The target is the NADH-FMN oxidoreductase RutF, of the flavin reductase (DIM6/NTAB) family, from an unclassified Butyrivibrio.

Target sequence: MGLHVFQPVDLDEILEGAFKFGGDTWALLTAGNEEKANTMTISWGGITHIWDKTCAIIYVRESRYTKEFIDAQKKFSLSFLHHDTYKSLKKYLGSVSGRDEDKIKNAKLNVNFDDGVPFIDEADNVIICRVLYKQLMKEECFVNGRLIADYYAKGDYHYYYIAEIKKVMIR

Starting minibinder sequence: SLYSEDEAKRLLGKNQERLPKLKAKLKDVEAAMKKEDPEESPHEKKKRKEKLAQQHSNASTSIAIIRQLIPELAAELAQ

The two are predicted to dock like this:
């Protein structure tokens, strides 16, 4: 059946909405290929400029299935869905493991592709990224130890990824 | 259907608003491509030309897509 047509845009057309995480702003982090893709909800991230590149910063816990896809492909997408339409999916896609079920199918979402990089067809805005750097957050690097108690009491630290923004699209 | 009624209304309004802005942007980008800045370094000039080329490509491609998309969305709402 049909997939949506997406328009290429400059990043500054979506900056006001993208990466203002919190409340109604969240994304689906999607990685894989045409044979298999996986997605998860993210509510943390940012934009930075380093190495003369505009980059996305994302955080993925050690335990997440999607991390395996990112590490294998070195590419991912961020799909920003219209909150009022899709808000019921935020918790589901953020908590259920894709190891156990086909999350994208169960959410009644469709996978689209840009040069082999999977993204969620129902998104309003899409950012295609290429990984440049990843680092596991280390306990000794926390200047504020309360963060360890609040977010990492049982381990499962985040990997921090810096990824070049290669393409920005809107529906 | 590919679009819900609410999505079709929202996307139609968005793209109707975008089209004239993209046409104006394309005209501005084409004018900017013809200008020279003698104070630019070679590196700065290359970066500026690459950015302008990308803006031109994005605007041109989006205009072509929108011209097909607007009647499709309007037809969805007329049903």

All structures and binding effects described here are computed, not measured.

Do Q55Y and T61M give better predicted affinity than the starting binder, whose Q55 grazes target D10 and whose T61 rests on target P8?

No, predicted affinity is about equal, so the start remains the running best. Binder Y55 lies against target D10 and M61 still covers target P8, but the added bulk brings no evident benefit.

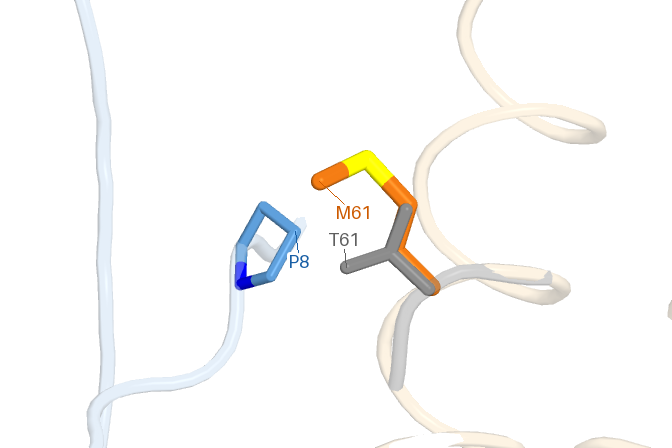
T61M is shown beside target P8, with the old side chain gray, the new one orange and the target blue. Throughout, dashed lines are the polar contacts of just the one model drawn; the text goes by what most predictions agree on, which may be fewer bonds.

Binder E7 bonds to target Y86 and R171, K25 grazes target D10, N58 spans target P8 to D10, and T61 meets target P8. Do E7L, K25N, N58G and T61Y raise, lower or preserve binding?

They lower predicted binding. Binder L7 touches target R171 without a salt bridge, and G58 only brushes target P8. Losing polar bonds at both sites may explain the drop.

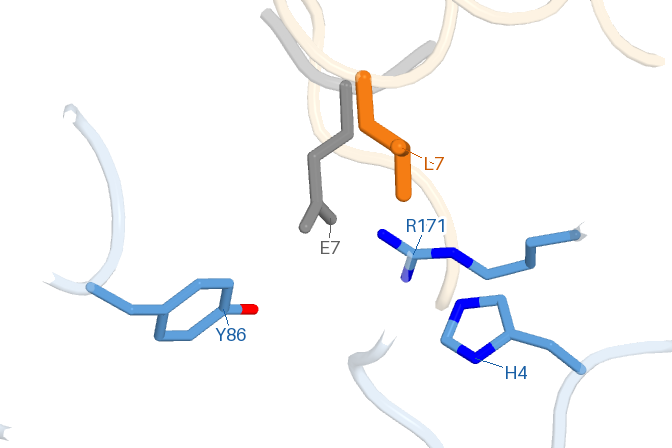
E7L is shown with target H4, Y86 and R171.

Binder R10 touches target H82 and pairs with target D124, S62 hydrogen-bonds to the target's P8 backbone, and K25 and L69 skim target D10 and Q7, respectively. Do R10Y, K25R, S62D and L69A disrupt association?

Yes, predicted association is severely disrupted. No reliable binding pose emerges, so contacts cannot reveal the cause.

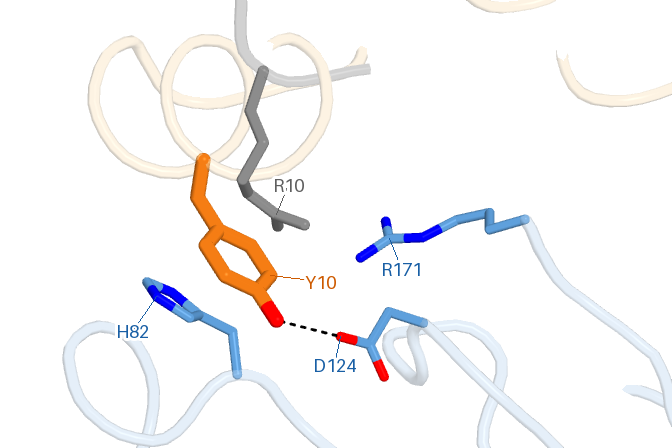
R10Y is shown with target H82, D124 and R171.

Binder K14 hydrogen-bonds to the backbone of target R171, while I66 leans on target Q7. Do K14R and I66N give better affinity than the running best has?

Yes, predicted affinity is better, and both changes carry forward. Binder R14 keeps the backbone bond and also lies against target I170, while N66 hydrogen-bonds to target Q7. Arginine's broad tip and an amide partner for glutamine could each help, but neither is tested alone.

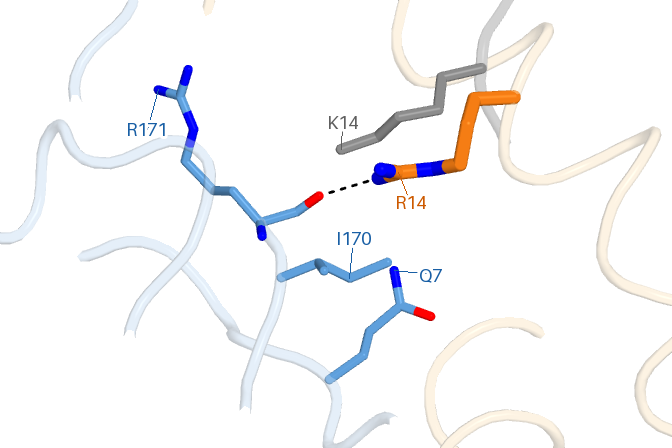
K14R is shown with target Q7, I170 and R171.

Binder S1 has no stable partner, Y3 rests on target H4, N58 bonds to target V9 and D10, and T61 touches target P8. Do S1L, Y3N, N58I and T61W raise, lower or preserve binding?

They lower predicted binding sharply. Binder N3 hydrogen-bonds to target H4, while I58 and W61 offer only packing. Binder S62 shifts its bond from target P8 to Q7, so the added bulk may displace the second helix.

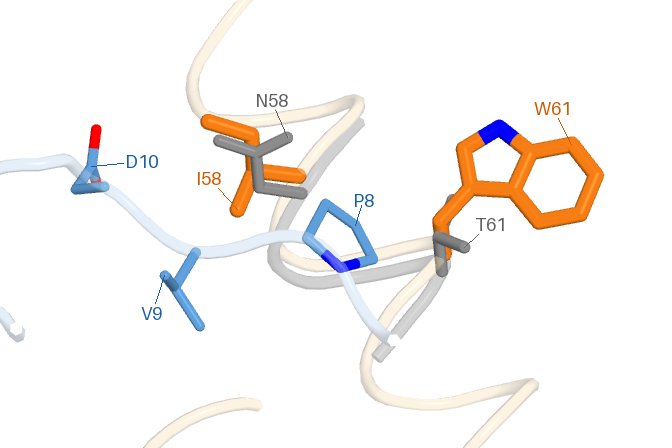
N58I and T61W are shown with target P8, V9 and D10.

Binder R18 engages target Q7, E13 and I170, and I65 sits against target V5 and Q7. Do R18E and I65H disrupt association?

Yes, modelled association is badly disrupted. Although binder H65 gains a bond to the target's V5 backbone, E18 holds no lasting contact. The likely cost is replacing a salt bridge to target E13 with a repelling negative charge.

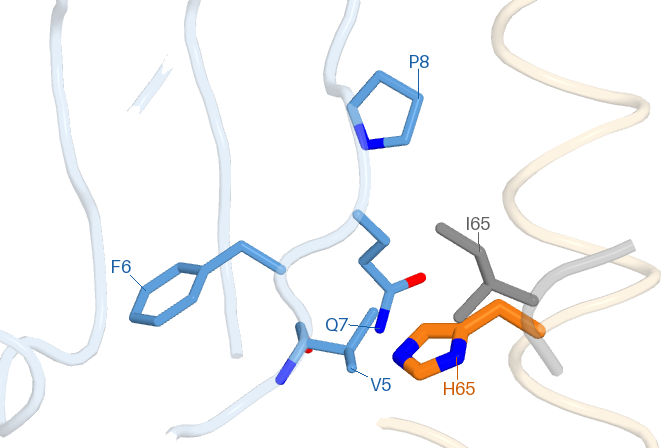
I65H is shown with target V5 through P8.

Binder R14, N15, H43 and S62 hydrogen-bond to target R171, Q7, D52 and P8, respectively. Do R14Y, N15T, H43Y and S62Y improve affinity over the running best?

No, predicted affinity is far poorer, and the candidate cannot be placed with confidence. The tyrosines may fit these polar sites badly, but no contacts confirm that.

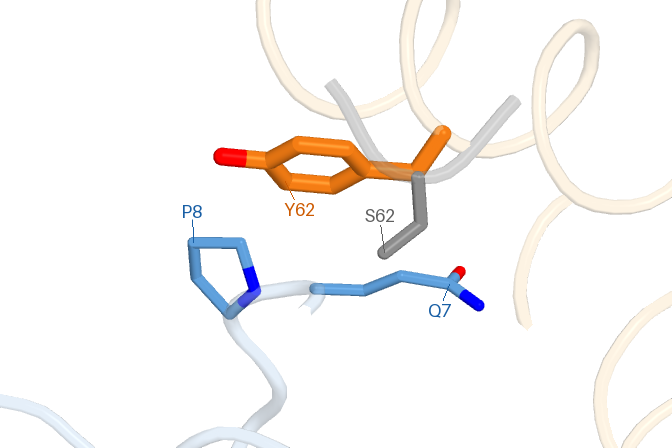
S62Y is shown with target Q7 and P8.

Binder L2 contacts target G2 and H4, while N15, I65 and N66 surround target Q7. Do L2E, N15Y, I65Q and N66I raise, lower or preserve binding?

They greatly lower predicted binding, leaving no dependable pose. Removing the asparagines that bond to target Q7 is one plausible cause.

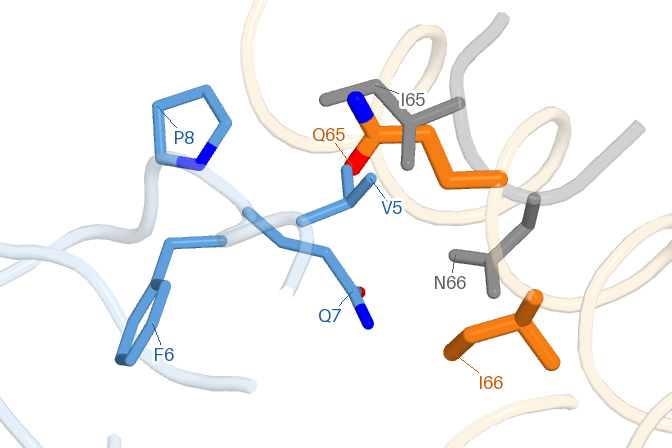
I65Q and N66I are shown with target V5 through P8.

With binder L2 against target G2 and H4, and N66 bonded to target Q7, do L2M and N66G disrupt association?

Yes, computed association suffers heavily, and the binder's placement is again uncertain. Glycine has no side chain to offer target Q7 and tends to loosen helices, though the methionine may also contribute.

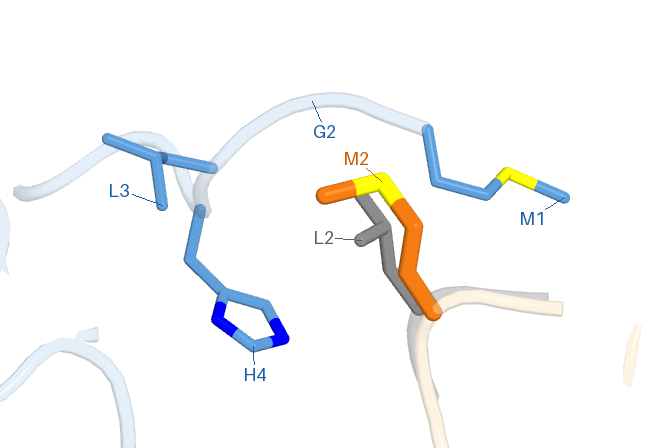
L2M is shown with target M1 through H4.

Binder E7 forms a salt bridge with target R171, and T61 rests on target P8. Do E7D and T61I give better affinity than the running best has?

Yes, predicted affinity improves, and this candidate becomes the running best. Binder D7 retains the bridge and I61 stays on target P8, while L2 and R10 regain packing on target H4 and H82. Isoleucine may suit the nonpolar proline ring, or the shorter acid may seat the first helix better.

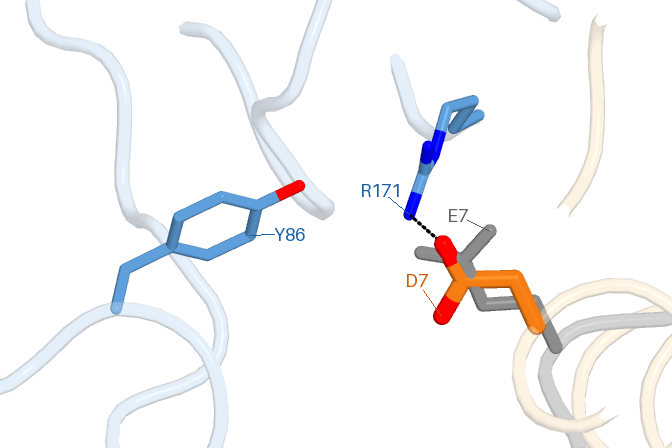
E7D is shown with target Y86 and R171.

Binder L2 lies along target G2 to H4, Q55 grazes target D10, and L22 and E72 lack stable target partners. Do L2P, L22V, Q55R and E72K raise, lower or preserve binding?

They raise predicted binding, and all carry forward. Binder P2 keeps leucine's contacts, and R55 only skims target D10 and D12. Elsewhere, binder Y3 bonds to the target's V5 backbone, K25 pairs with target D10, and S62 switches to target Q7. Proline may steady the loop, and added positive charge may suit this acidic stretch of the target.

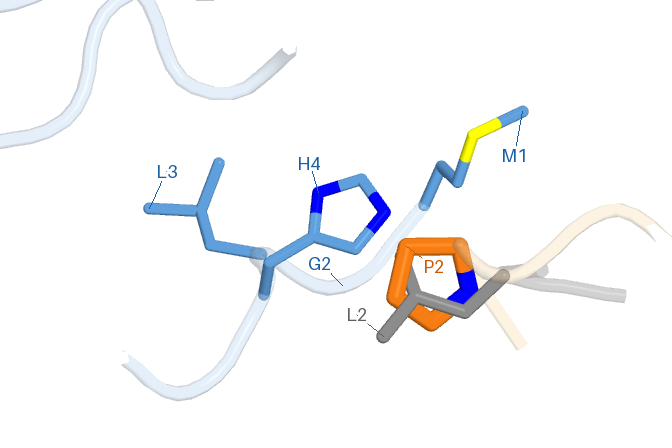
L2P is shown with target M1 through H4.

Binder D7 pairs with target R171, N15 and N66 bond to target Q7, and I65 lies against that same glutamine. Do D7E, N15Y, I65Q and N66L disrupt association?

Yes, predicted association is severely weakened. Binder E7 keeps the salt bridge and Q65 bonds to the target's F6 backbone, but Y15 turns to target R171 and L66 merely touches target Q7. The new contacts apparently cannot replace the lost hydrogen bonds.

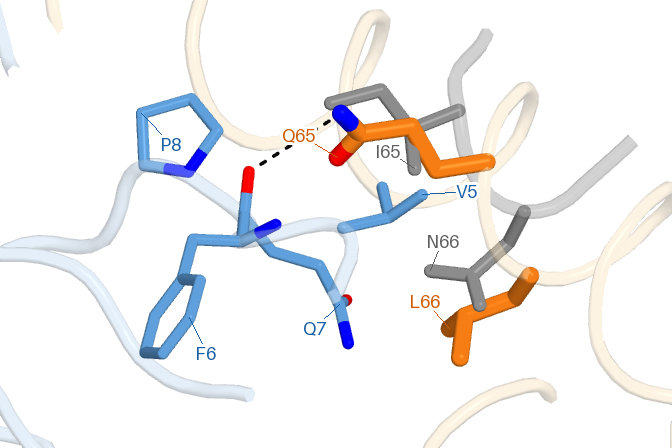
I65Q and N66L are shown with target V5 through P8.

Binder L11 rests on target R171, and N58 bonds to target D10 and the V9 backbone. Do L11I and N58Q give better affinity than the running best has?

No, predicted affinity is poorer. Both new residues keep their partners, but binder Q58 lacks the backbone bond, perhaps because its amide reaches too far. Isoleucine's different branching may matter too.

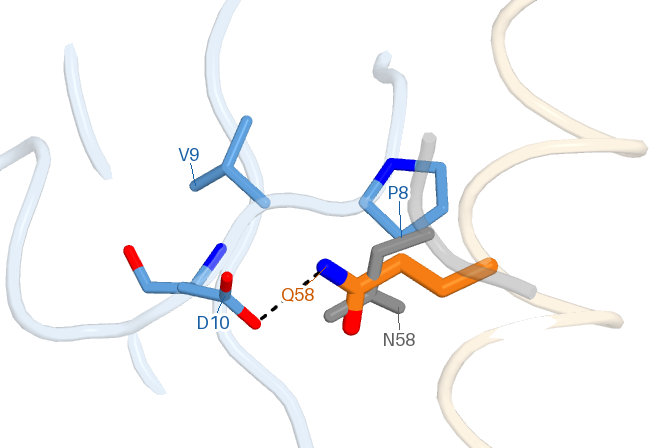
N58Q is shown with target P8, V9 and D10.

Binder P2 lines target G2 to H4, D7 pairs with target R171, R55 skims target D10 and D12, and N58 spans target P8 to D10. Do P2N, D7W, R55A and N58Y raise, lower or preserve binding?

They lower modelled binding steeply. Binder N2 and A55 lose contact, Y58 lets go of target D10, and W7 bonds to target D124 but forfeits the salt bridge. These scattered losses probably add up.

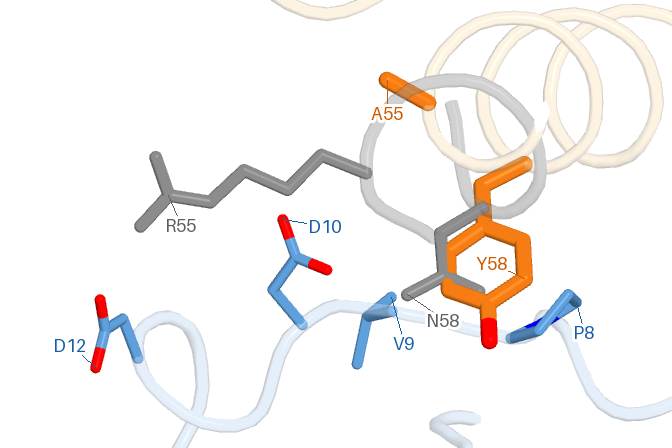
N58Y and R55A are shown with target P8, V9, D10 and D12.

Binder S1 brushes target M1, R14 holds target I170 and R171, N58 spans target P8 to D10, and I61 covers target P8. Do S1A, R14Y, N58Q and I61T disrupt association?

Yes, predicted association is greatly disrupted. Binder A1 takes over the packing of P2, suggesting a slipped loop, while Y14 and Q58 lack the backbone bonds to target R171 and V9. Any of these could contribute.

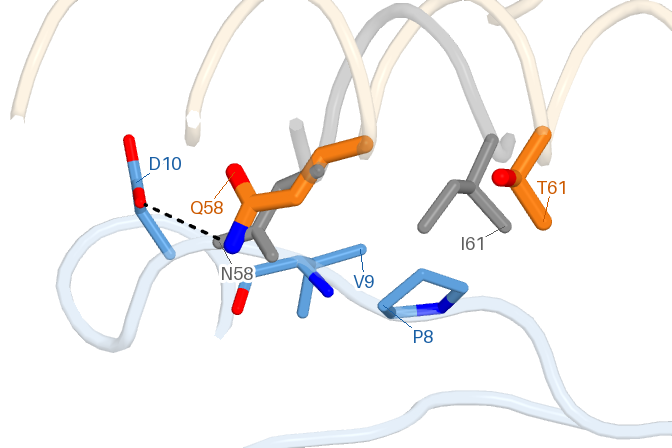
N58Q and I61T are shown with target P8, V9 and D10.

With binder L11 on target R171 and I61 on target P8, do L11F and I61Y improve affinity over the running best?

No, expected affinity is poorer. Both rings keep those partners, and binder F11 also reaches target D124. However, binder Y3 and N58 lose their bonds to the target backbone, so the rings may nudge the binder out of position.

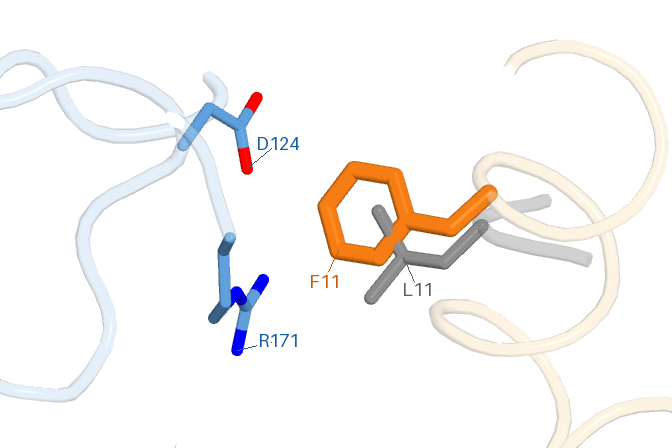
L11F is shown with target D124 and R171.

Binder K25 forms a salt bridge with target D10, and N58 hydrogen-bonds to target V9 and D10. Do K25T and N58F raise, lower or preserve binding?

They roughly preserve predicted binding, so the running best stands. Binder T25 loses contact, but F58 covers target P8 to D10 and binder K51 takes up the salt bridge. These gains may offset the missing bonds.

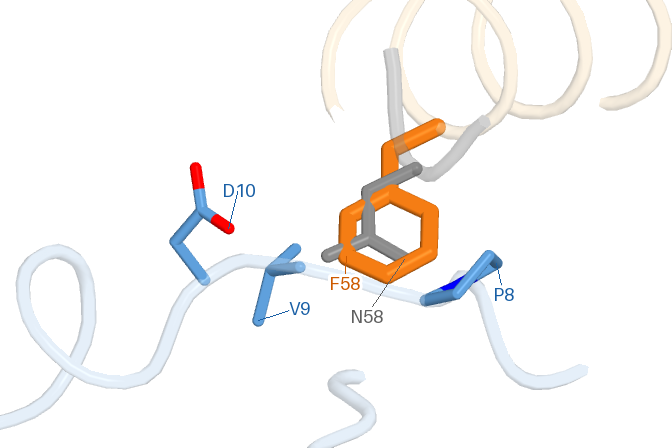
N58F is shown with target P8, V9 and D10.

Binder P2 and Y3 line target G2 to V5, while R18 and K25 pair with target E13 and D10. Do P2Y, Y3F, R18I and K25Q disrupt association?

Yes, computed association is much weaker. Binder Y2 adds bonds to the target backbone, F3 stays on target H4 and Q25 bonds to target E13, but I18 hardly reaches the target. Losing arginine's network, including its bond to target Q7, is a likely contributor.

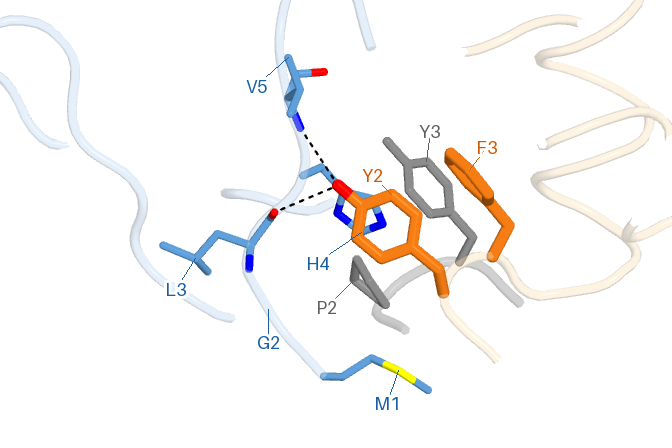
P2Y and Y3F are shown with target M1 through V5.

The best candidate overall carries L2P, E7D, K14R, L22V, Q55R, T61I, I66N and E72K. It has a confidently modelled interface and is predicted to bind far better than the start.

Final sequence: SPYSEDDAKRLLGRNQERLPKVKAKLKDVEAAMKKEDPEESPHEKKKRKEKLAQRHSNASISIAINRQLIPKLAAELAQ

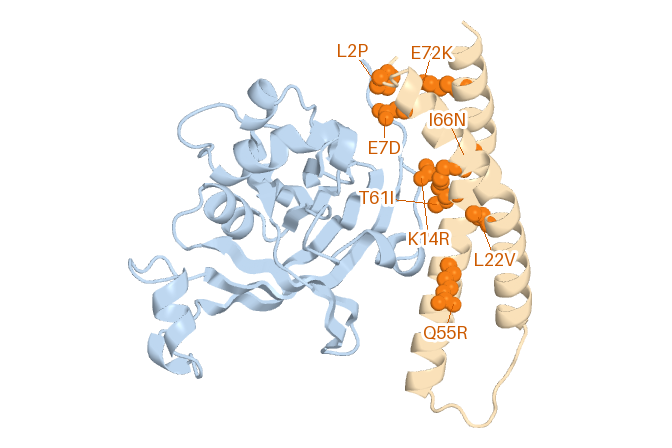
The final complex is shown with the target pale blue, the binder pale orange and the changed side chains as orange spheres.

The predictions favor a binder that follows the target's N-terminal stretch while holding its C-terminal I170 and R171, though grouped changes leave each individual preference an inference. Around target Q7, they favor hydrogen bonds from binder N15, R18, S62 and N66, with nonpolar I65 alongside. Binder P2 and Y3 line target G2 to V5, I61 covers target P8, L11 meets target R171, and R14 spans target I170 and the R171 backbone. Opposite charges pair binder D7, R10 and R18 with target R171, D124 and E13. At binder position 58, asparagine suits target P8 to D10, although phenylalanine is tolerated together with K25T.

The predictions disfavor candidates that replace binder R18, remove the acid at position 7 or strip target Q7 of polar partners. They also disfavor those with glutamine at binder position 58 or aromatic rings at 10, 11, 14, 15 or 61, even when new contacts appear.